User: The target is the putative sigma 54 modulation protein/ribosomal protein S30EA from Alphaproteobacteria. How does my 78-residue minibinder sit on it?

Target: MELKLEGRQMDIGNELRDRITTRLQTLDQRFGPITHARVSIERKSHNNEQRAEVKTVINVPGNTISSTKEAATVIPAVNEALDTLTMELQTWAEKNKKSHTRP

Starting design: SKYAKEIRILQIIIDILTNIRDGLFRLIMRVRKKARKTGDYKKGRRIERKIKAIVDVINDILFKLIMRLKKLEALDAQ

Computed backbone of the complex, before any changes:
Amino acid sequence: MELKLEGRQMDIGNELRDRITTRLQTLDQRFGPITHARVSIERKSHNNEQRAEVKTVINVPGNTISSTKEAATVIPAVNEALDTLTMELQTWAEKNKKSHTRP
Amino acid sequence: SKYAKEIRILQIIIDILTNIRDGLFRLIMRVRKKARKTGDYKKGRRIERKIKAIVDVINDILFKLIMRLKKLEALDAQ
């Protein structure tokens, strides 16, 4: 899996990088192969409020799955985006029956 | 190996917690579907927030266990 992780208006610390990498590696093991993953994290100000926006895009065979989530702070926004990806991958896998193929 | 038992135990716990979290995700999707059918989005969002609080705890535990597992696997490979 090729992972590109970018921060806009912020630096990505080691723990945050490890959290994202770990989650994506687990998804790759369960639902893979994931060929490419891109995660973009942006801190921004909206109506005098600090916000964090997380965009994710992953490629699996025959599909591209993306998520955009916002929250007041970075960790909740990351969790929302990665949880959404996980739920979408579960739905995709159930339709294709990759994880539960039976004769 | 010196670390094989702890590695196996961590793999089992991680698998159990992952399966529990994935079940909670399916529950969230069911709550969303019911909210769409009934039109009661306020109740649906309230229930979803409670489930997500549990998911957040599980995600944090999983991260710590997986990082521990990676450390043990690196030590075992030396």

Model: Two binder helices lie against the target's helices. On the first, F25 rests on target D83, T86, M87 and Q90, while D22 and R26 form salt bridges with target R30 and E94. On the second, F63 covers target E15, D18, R19 and T22, while K52 and D60 pair with target E80 and R19.

Nothing here is measured: all structures and binding effects are computed. Each design is built on and compared with the best so far, called the reference.

User: What does the swap R21P do?

Model: Binder R21 sits near the like charges of target R23 and R30. The proline design is predicted to bind more weakly. P21 makes no lasting contact, and binder N59 loses its hydrogen bond to target D83. Proline probably disturbs the helix, outweighing any relief from repulsion.

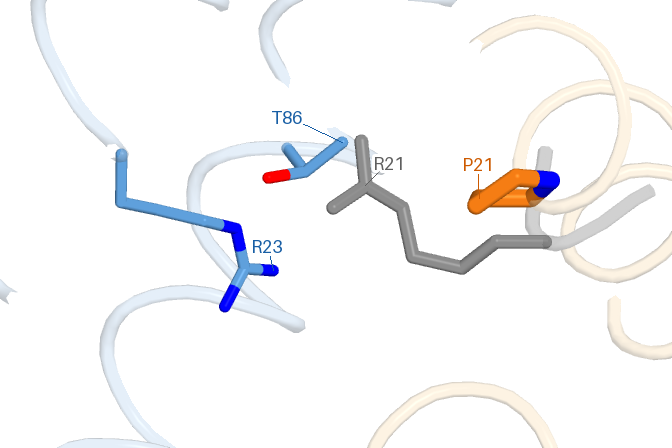
R21P beside target R23 and T86, with the old side chain gray, the new one orange and target residues blue. Each close-up shows one of several predicted models, with close polar atoms joined by dashes; the discussion ignores those that don't recur across predictions.

User: And D56S?

Model: Binder D56 lies near another acid, target D83. The calculation strongly disfavors the swap. Serine only grazes target N79, and binder F63 and M67 lose contact with target E15 and D18, respectively. The local contacts don't explain so large an effect.

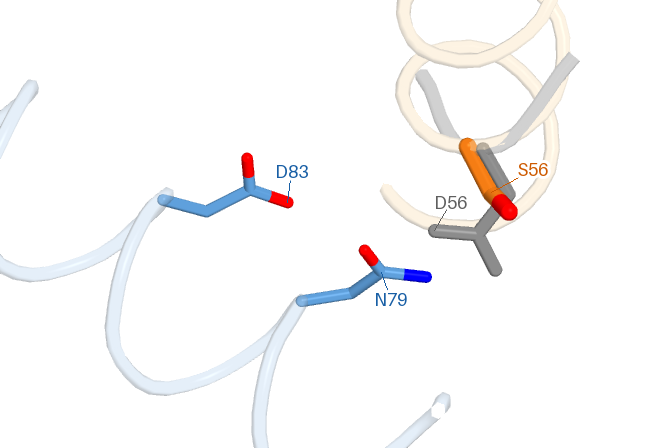
D56S with target N79 and D83.

User: What about N19V, I66L and K70R?

Model: Binder N19 has no regular partner, I66 rests on target T22, and K70 hydrogen-bonds to target Q25. The result is a predicted loss. Valine finds no partner, leucine stays on T22, and arginine bonds to T22 instead of Q25. Packing against target E15 and D18 thins, which may contribute.

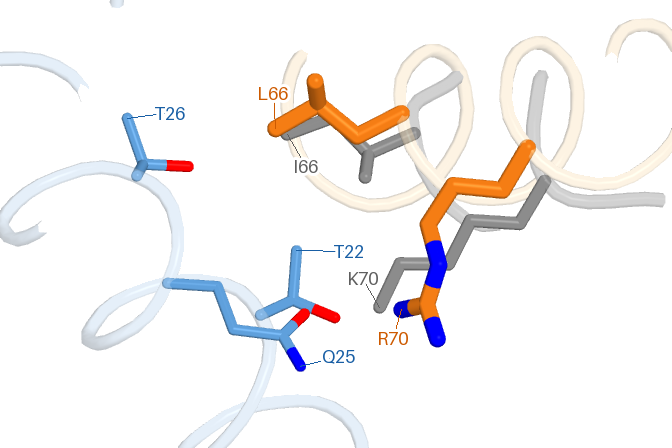
I66L and K70R near target T22, Q25 and T26.

User: How do R26W, F63Y and I66H fare?

Model: Binder R26 pairs with target E94, F63 covers the patch around target R19, and I66 meets target T22. This design is favored by the calculation and becomes the reference. Tryptophan lies against target Q90 and E94, tyrosine keeps the patch except T22, and histidine holds T22. Binder N19 gains a hydrogen bond to target R30, while K70 leaves target Q25. Tryptophan's broad ring may cover the surface better, but no swap is isolated.

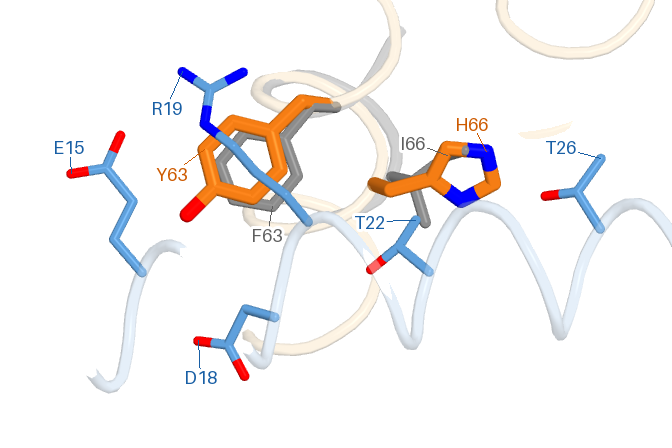
F63Y and I66H with target E15, D18, R19, T22 and T26.

User: What happens with K52Y, V55L and D60E?

Model: Binder K52 and D60 pair with target E80 and R19, and V55 brushes target D83. The design is far inferior by the score. Leucine and glutamate preserve the old contacts, but tyrosine merely skims target M87. Losing the E80 salt bridge and contacts to target R30 plausibly matters.

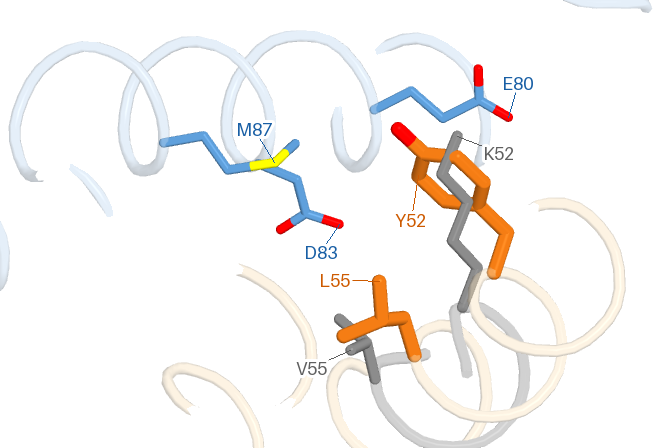
K52Y and V55L beside target E80, D83 and M87.

User: And D15E, I28F and Y63W?

Model: Binder D15 and I28 lightly touch target R30 and M87, and Y63 covers target E15, D18 and R19. The predicted loss is large. The binder cannot be placed reliably, so crowding by the bigger rings is only a guess.

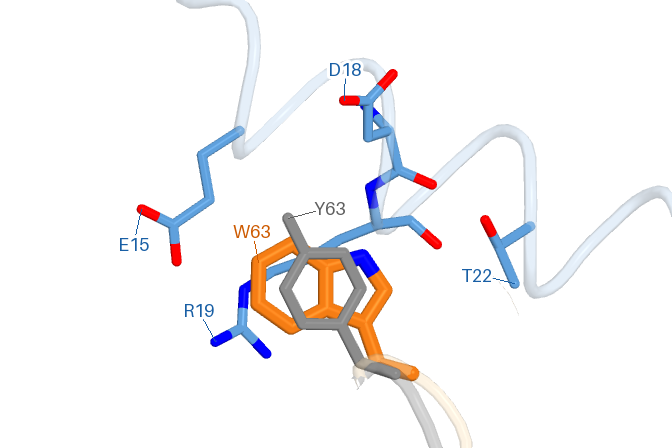
Y63W laid onto the reference pose, with target E15, D18, R19 and T22.

User: What do F25M, I28R and Y63F give?

Model: Binder F25 spans target D83, T86, M87 and Q90, I28 grazes M87, and Y63 covers the target R19 patch. This design is predicted to bind much more weakly. Methionine keeps all but Q90, arginine leans on M87, and phenylalanine matches tyrosine's contacts. A charge beside hydrophobic M87 may be costly, though the contacts don't settle it.

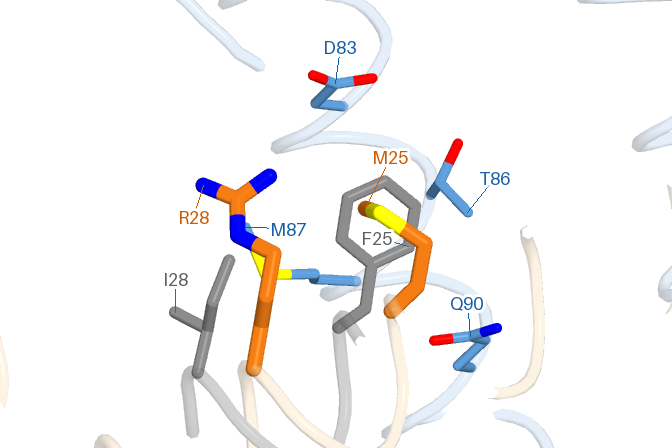
F25M and I28R with target D83, T86, M87 and Q90.

User: How about W26N, N59E and K70N?

Model: Binder W26 lies on target Q90 and E94, N59 bonds to target D83, and K70 now pairs with target D18. The calculation heavily disfavors the set. Both new asparagines are largely out of contact. Glutamate gains a salt bridge to target R23 but sits near acidic D83, so repulsion may compound the lost contacts.

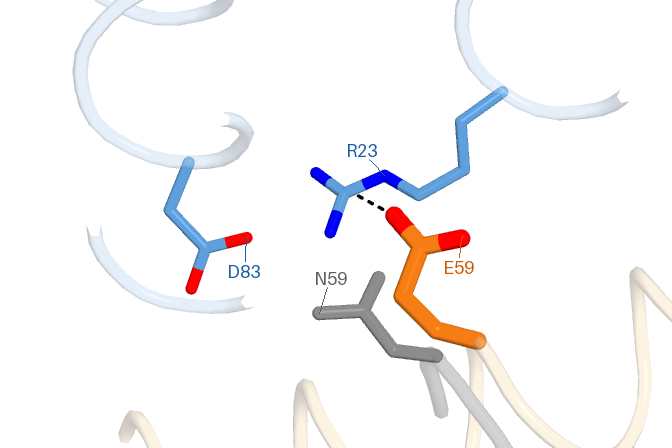
N59E with target R23 and D83.

User: And R32L, K52R and D56A?

Model: Binder R32 skims target M87, K52 pairs with target E80, and D56 neighbors target D83. A large predicted loss follows, with no dependable placement. That fits the cost of replacing D56 alone, although the other swaps may contribute.

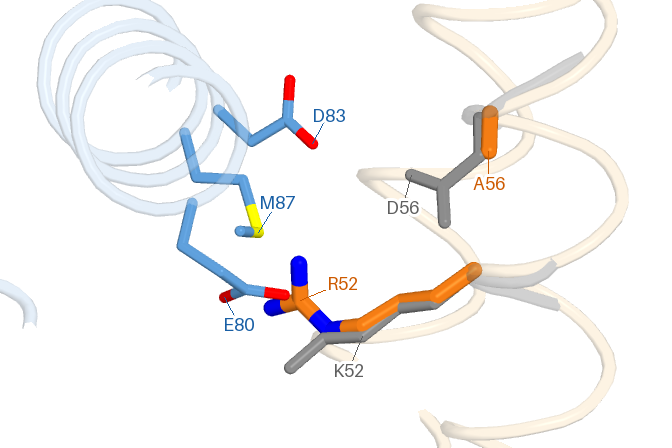
K52R and D56A laid onto the reference pose, near target E80, D83 and M87.

User: What of N19E, K52H and H66S?

Model: Binder N19 bonds to target R30, K52 pairs with target E80, and H66 rests on target T22. By the score, this design is much inferior. Its position is uncertain, but the shorter side chains at 52 and 66 may fail to reach their partners.

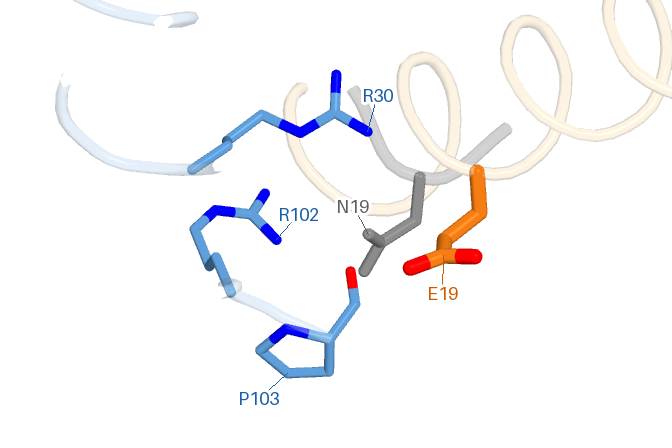
N19E with target R30, R102 and P103.

User: What does D15E do alone?

Model: Binder D15 just reaches target R30. Predicted binding is essentially unchanged, so the reference stays. Glutamate finds no stable partner. This suggests that the earlier loss involving D15E owes more to I28F, Y63W or both.

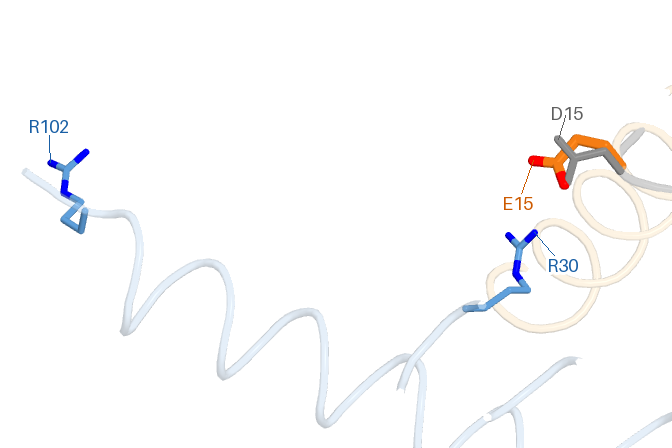
D15E near target R30 and R102.

User: And R21A, D60V and M67F?

Model: Binder R21 is near target R23, D60 pairs with target R19, and M67 rests on target D18. Much weaker binding is predicted, and no trustworthy arrangement emerges. Valine cannot form the salt bridge, which is one possible cause.

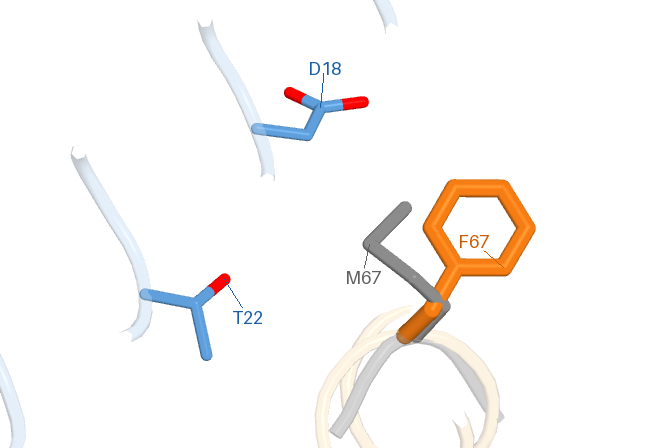
M67F laid onto the reference pose, beside target D18 and T22.

User: What about I28V, K52R and N59V?

Model: Binder I28 grazes target M87, K52 pairs with target E80, and N59 bonds to target D83. This is a large predicted loss. The pose is too uncertain to read, but valine's inability to make asparagine's hydrogen bond may play a part.

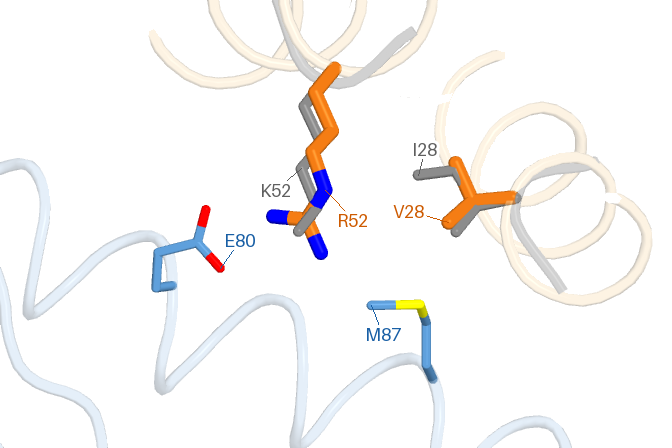
K52R and I28V laid onto the reference pose, with target E80 and M87.

User: How do W26M, D56T and K70Y compare?

Model: Binder W26 covers target Q90 and E94, D56 is near target D83, and K70 pairs with target D18. The calculation strongly disfavors this design. Methionine only brushes Q90, threonine grazes target N79, and tyrosine has no lasting partner. Reduced packing, the missing salt bridge and the removal of D56 could all contribute.

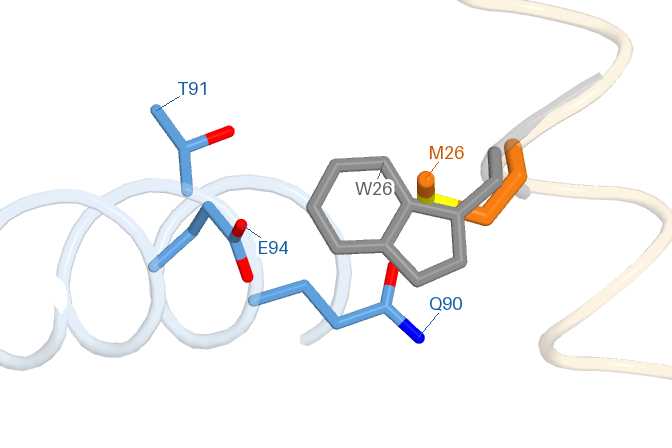
W26M with target Q90, T91 and E94.

User: And F25L?

Model: Binder F25 spans target D83, T86, M87 and Q90. With leucine the design is predicted to bind more tightly, and it becomes the reference. Leucine keeps all but Q90, which binder M29 takes over. Binder R21 settles against target R23, while W26 leaves target E94. A compact, branched side chain may let the helix seat more snugly.

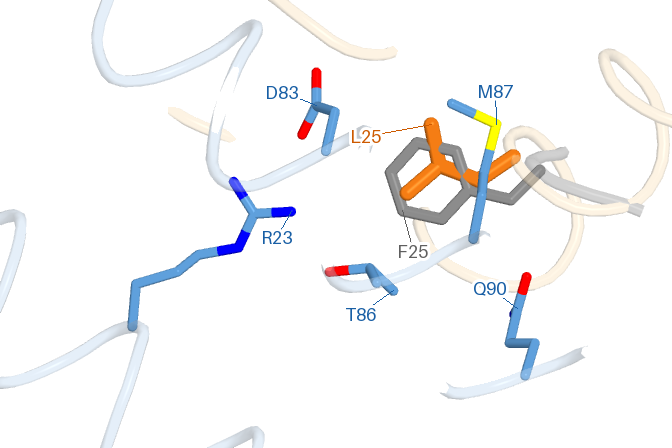
F25L with target R23, D83, T86, M87 and Q90.

User: What do T18Y, I28F and R32H do?

Model: Binder T18 rests on target R30, I28 now lies against target M87, and R32 skims that methionine. The design is far inferior by the score. Tyrosine hydrogen-bonds to target T26 instead, phenylalanine stays on M87, and histidine has no regular partner. Binder N59 loses a bond to target R23. The added bulk may shift the helix.

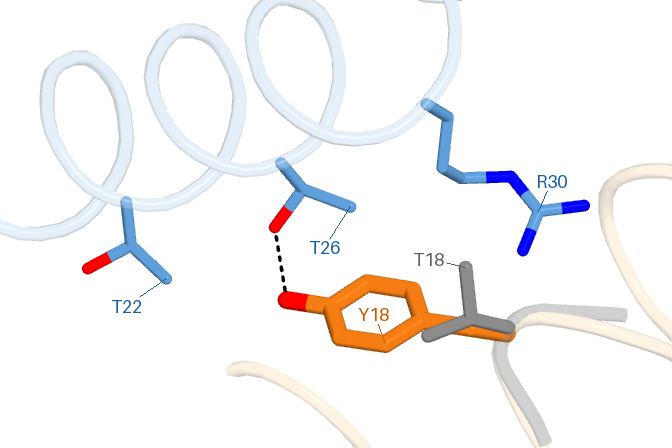
T18Y near target T22, T26 and R30.

User: How about D22E, Y63F and H66I?

Model: Binder D22 pairs with target R30 and shares a backbone hydrogen bond with target Q90. Y63 covers the target R19 patch, and H66 meets target T22. A predicted gain makes this the reference. Glutamate keeps both links and reaches target F31, while the restored phenylalanine and isoleucine retain their partners. Binder D15 gains a salt bridge to R30, and W26 and K70 regain target E94 and Q25. Glutamate's extra reach may help, but the swaps cannot be separated.

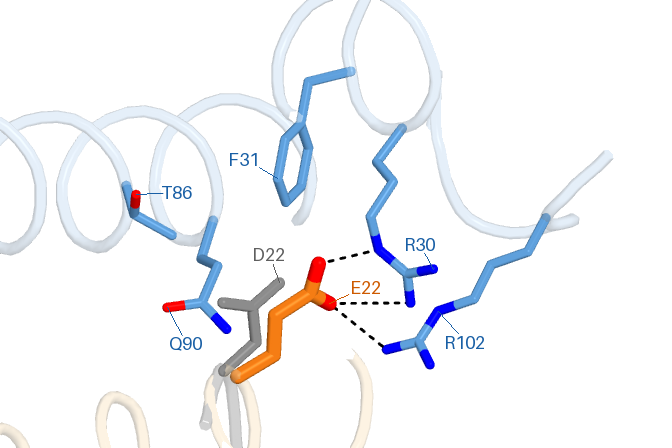
D22E with target R30, F31, T86, Q90 and R102.

User: What does R21Y give?

Model: Binder R21 lies against target R23 despite their like charges. The score is about level, so arginine stays. Tyrosine hydrogen-bonds to target R23, D83 and T86, but binder I28 loses its packing with target M87, and N59 its bond to R23. These changes may cancel.

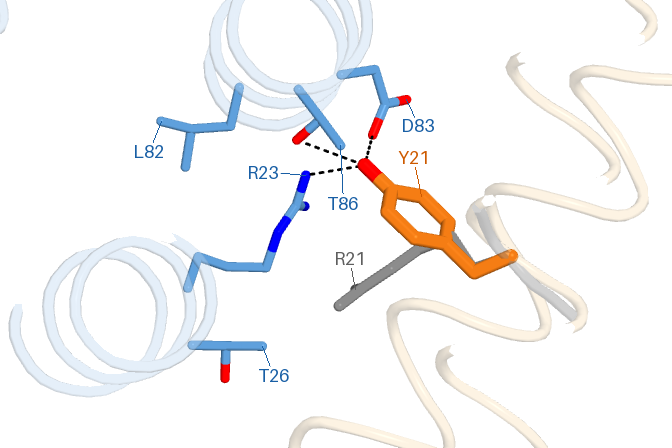
R21Y with target R23, T26, L82, D83 and T86.

User: And E22D, N59Y and K70A?

Model: Binder E22 touches target R30, F31 and Q90, N59 bridges target R23 and D83, and K70 bonds to target Q25. The design is predicted to bind far more weakly and cannot be placed reliably. Tyrosine may be too large for the bridging site, and alanine cannot replace lysine's bond.

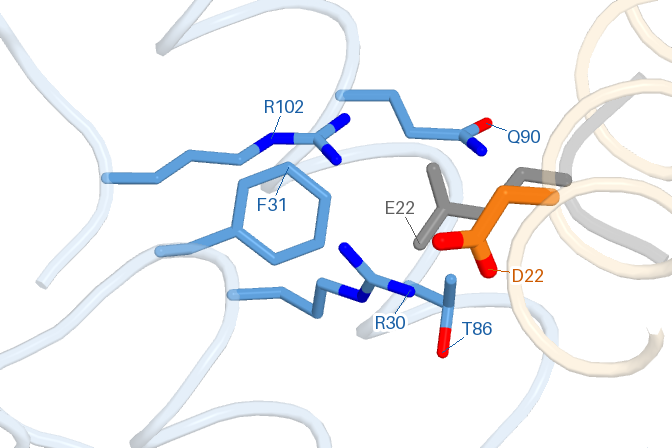
E22D with target R30, F31, T86, Q90 and R102.

User: Which design comes out best, and what does this target want?

Model: The best is the current reference, far superior to the start by the score and with a confidently predicted interface. It carries D22E, F25L and R26W, since positions 63 and 66 return to their starting residues.

Final design: SKYAKEIRILQIIIDILTNIREGLLWLIMRVRKKARKTGDYKKGRRIERKIKAIVDVINDILFKLIMRLKKLEALDAQ

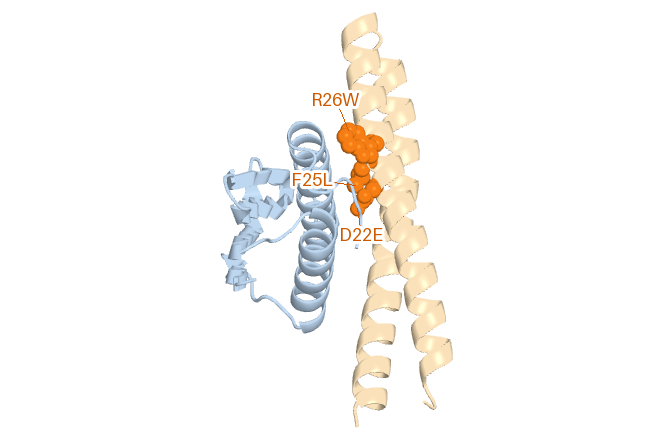
The final complex, with the target pale blue, the binder pale orange and side chains that differ from the start as orange spheres.

On the binder's first helix, the predictions favor leucine at 25 against target D83, T86 and M87, the only gain traced to a single swap. They also favor designs with tryptophan at 26 over target Q90 and E94, nonaromatic hydrophobic residues at 28 and 29 beside M87, and glutamate at 22 joining binder D15, T18 and N19 around target R30.

On the second helix, they favor keeping K52 and D60 opposite target E80 and R19, neutral N59 between target R23 and D83, and K70 near target Q25, although that evidence comes from combined swaps. Phenylalanine at 63 and isoleucine at 66 cover the surface around target R19 and T22.

The calculation disfavors proline at 21 and designs that add large rings at 18, 28 or 59. It also disfavors every tested replacement of binder D56, so a nearby like charge is not reason enough to remove a residue.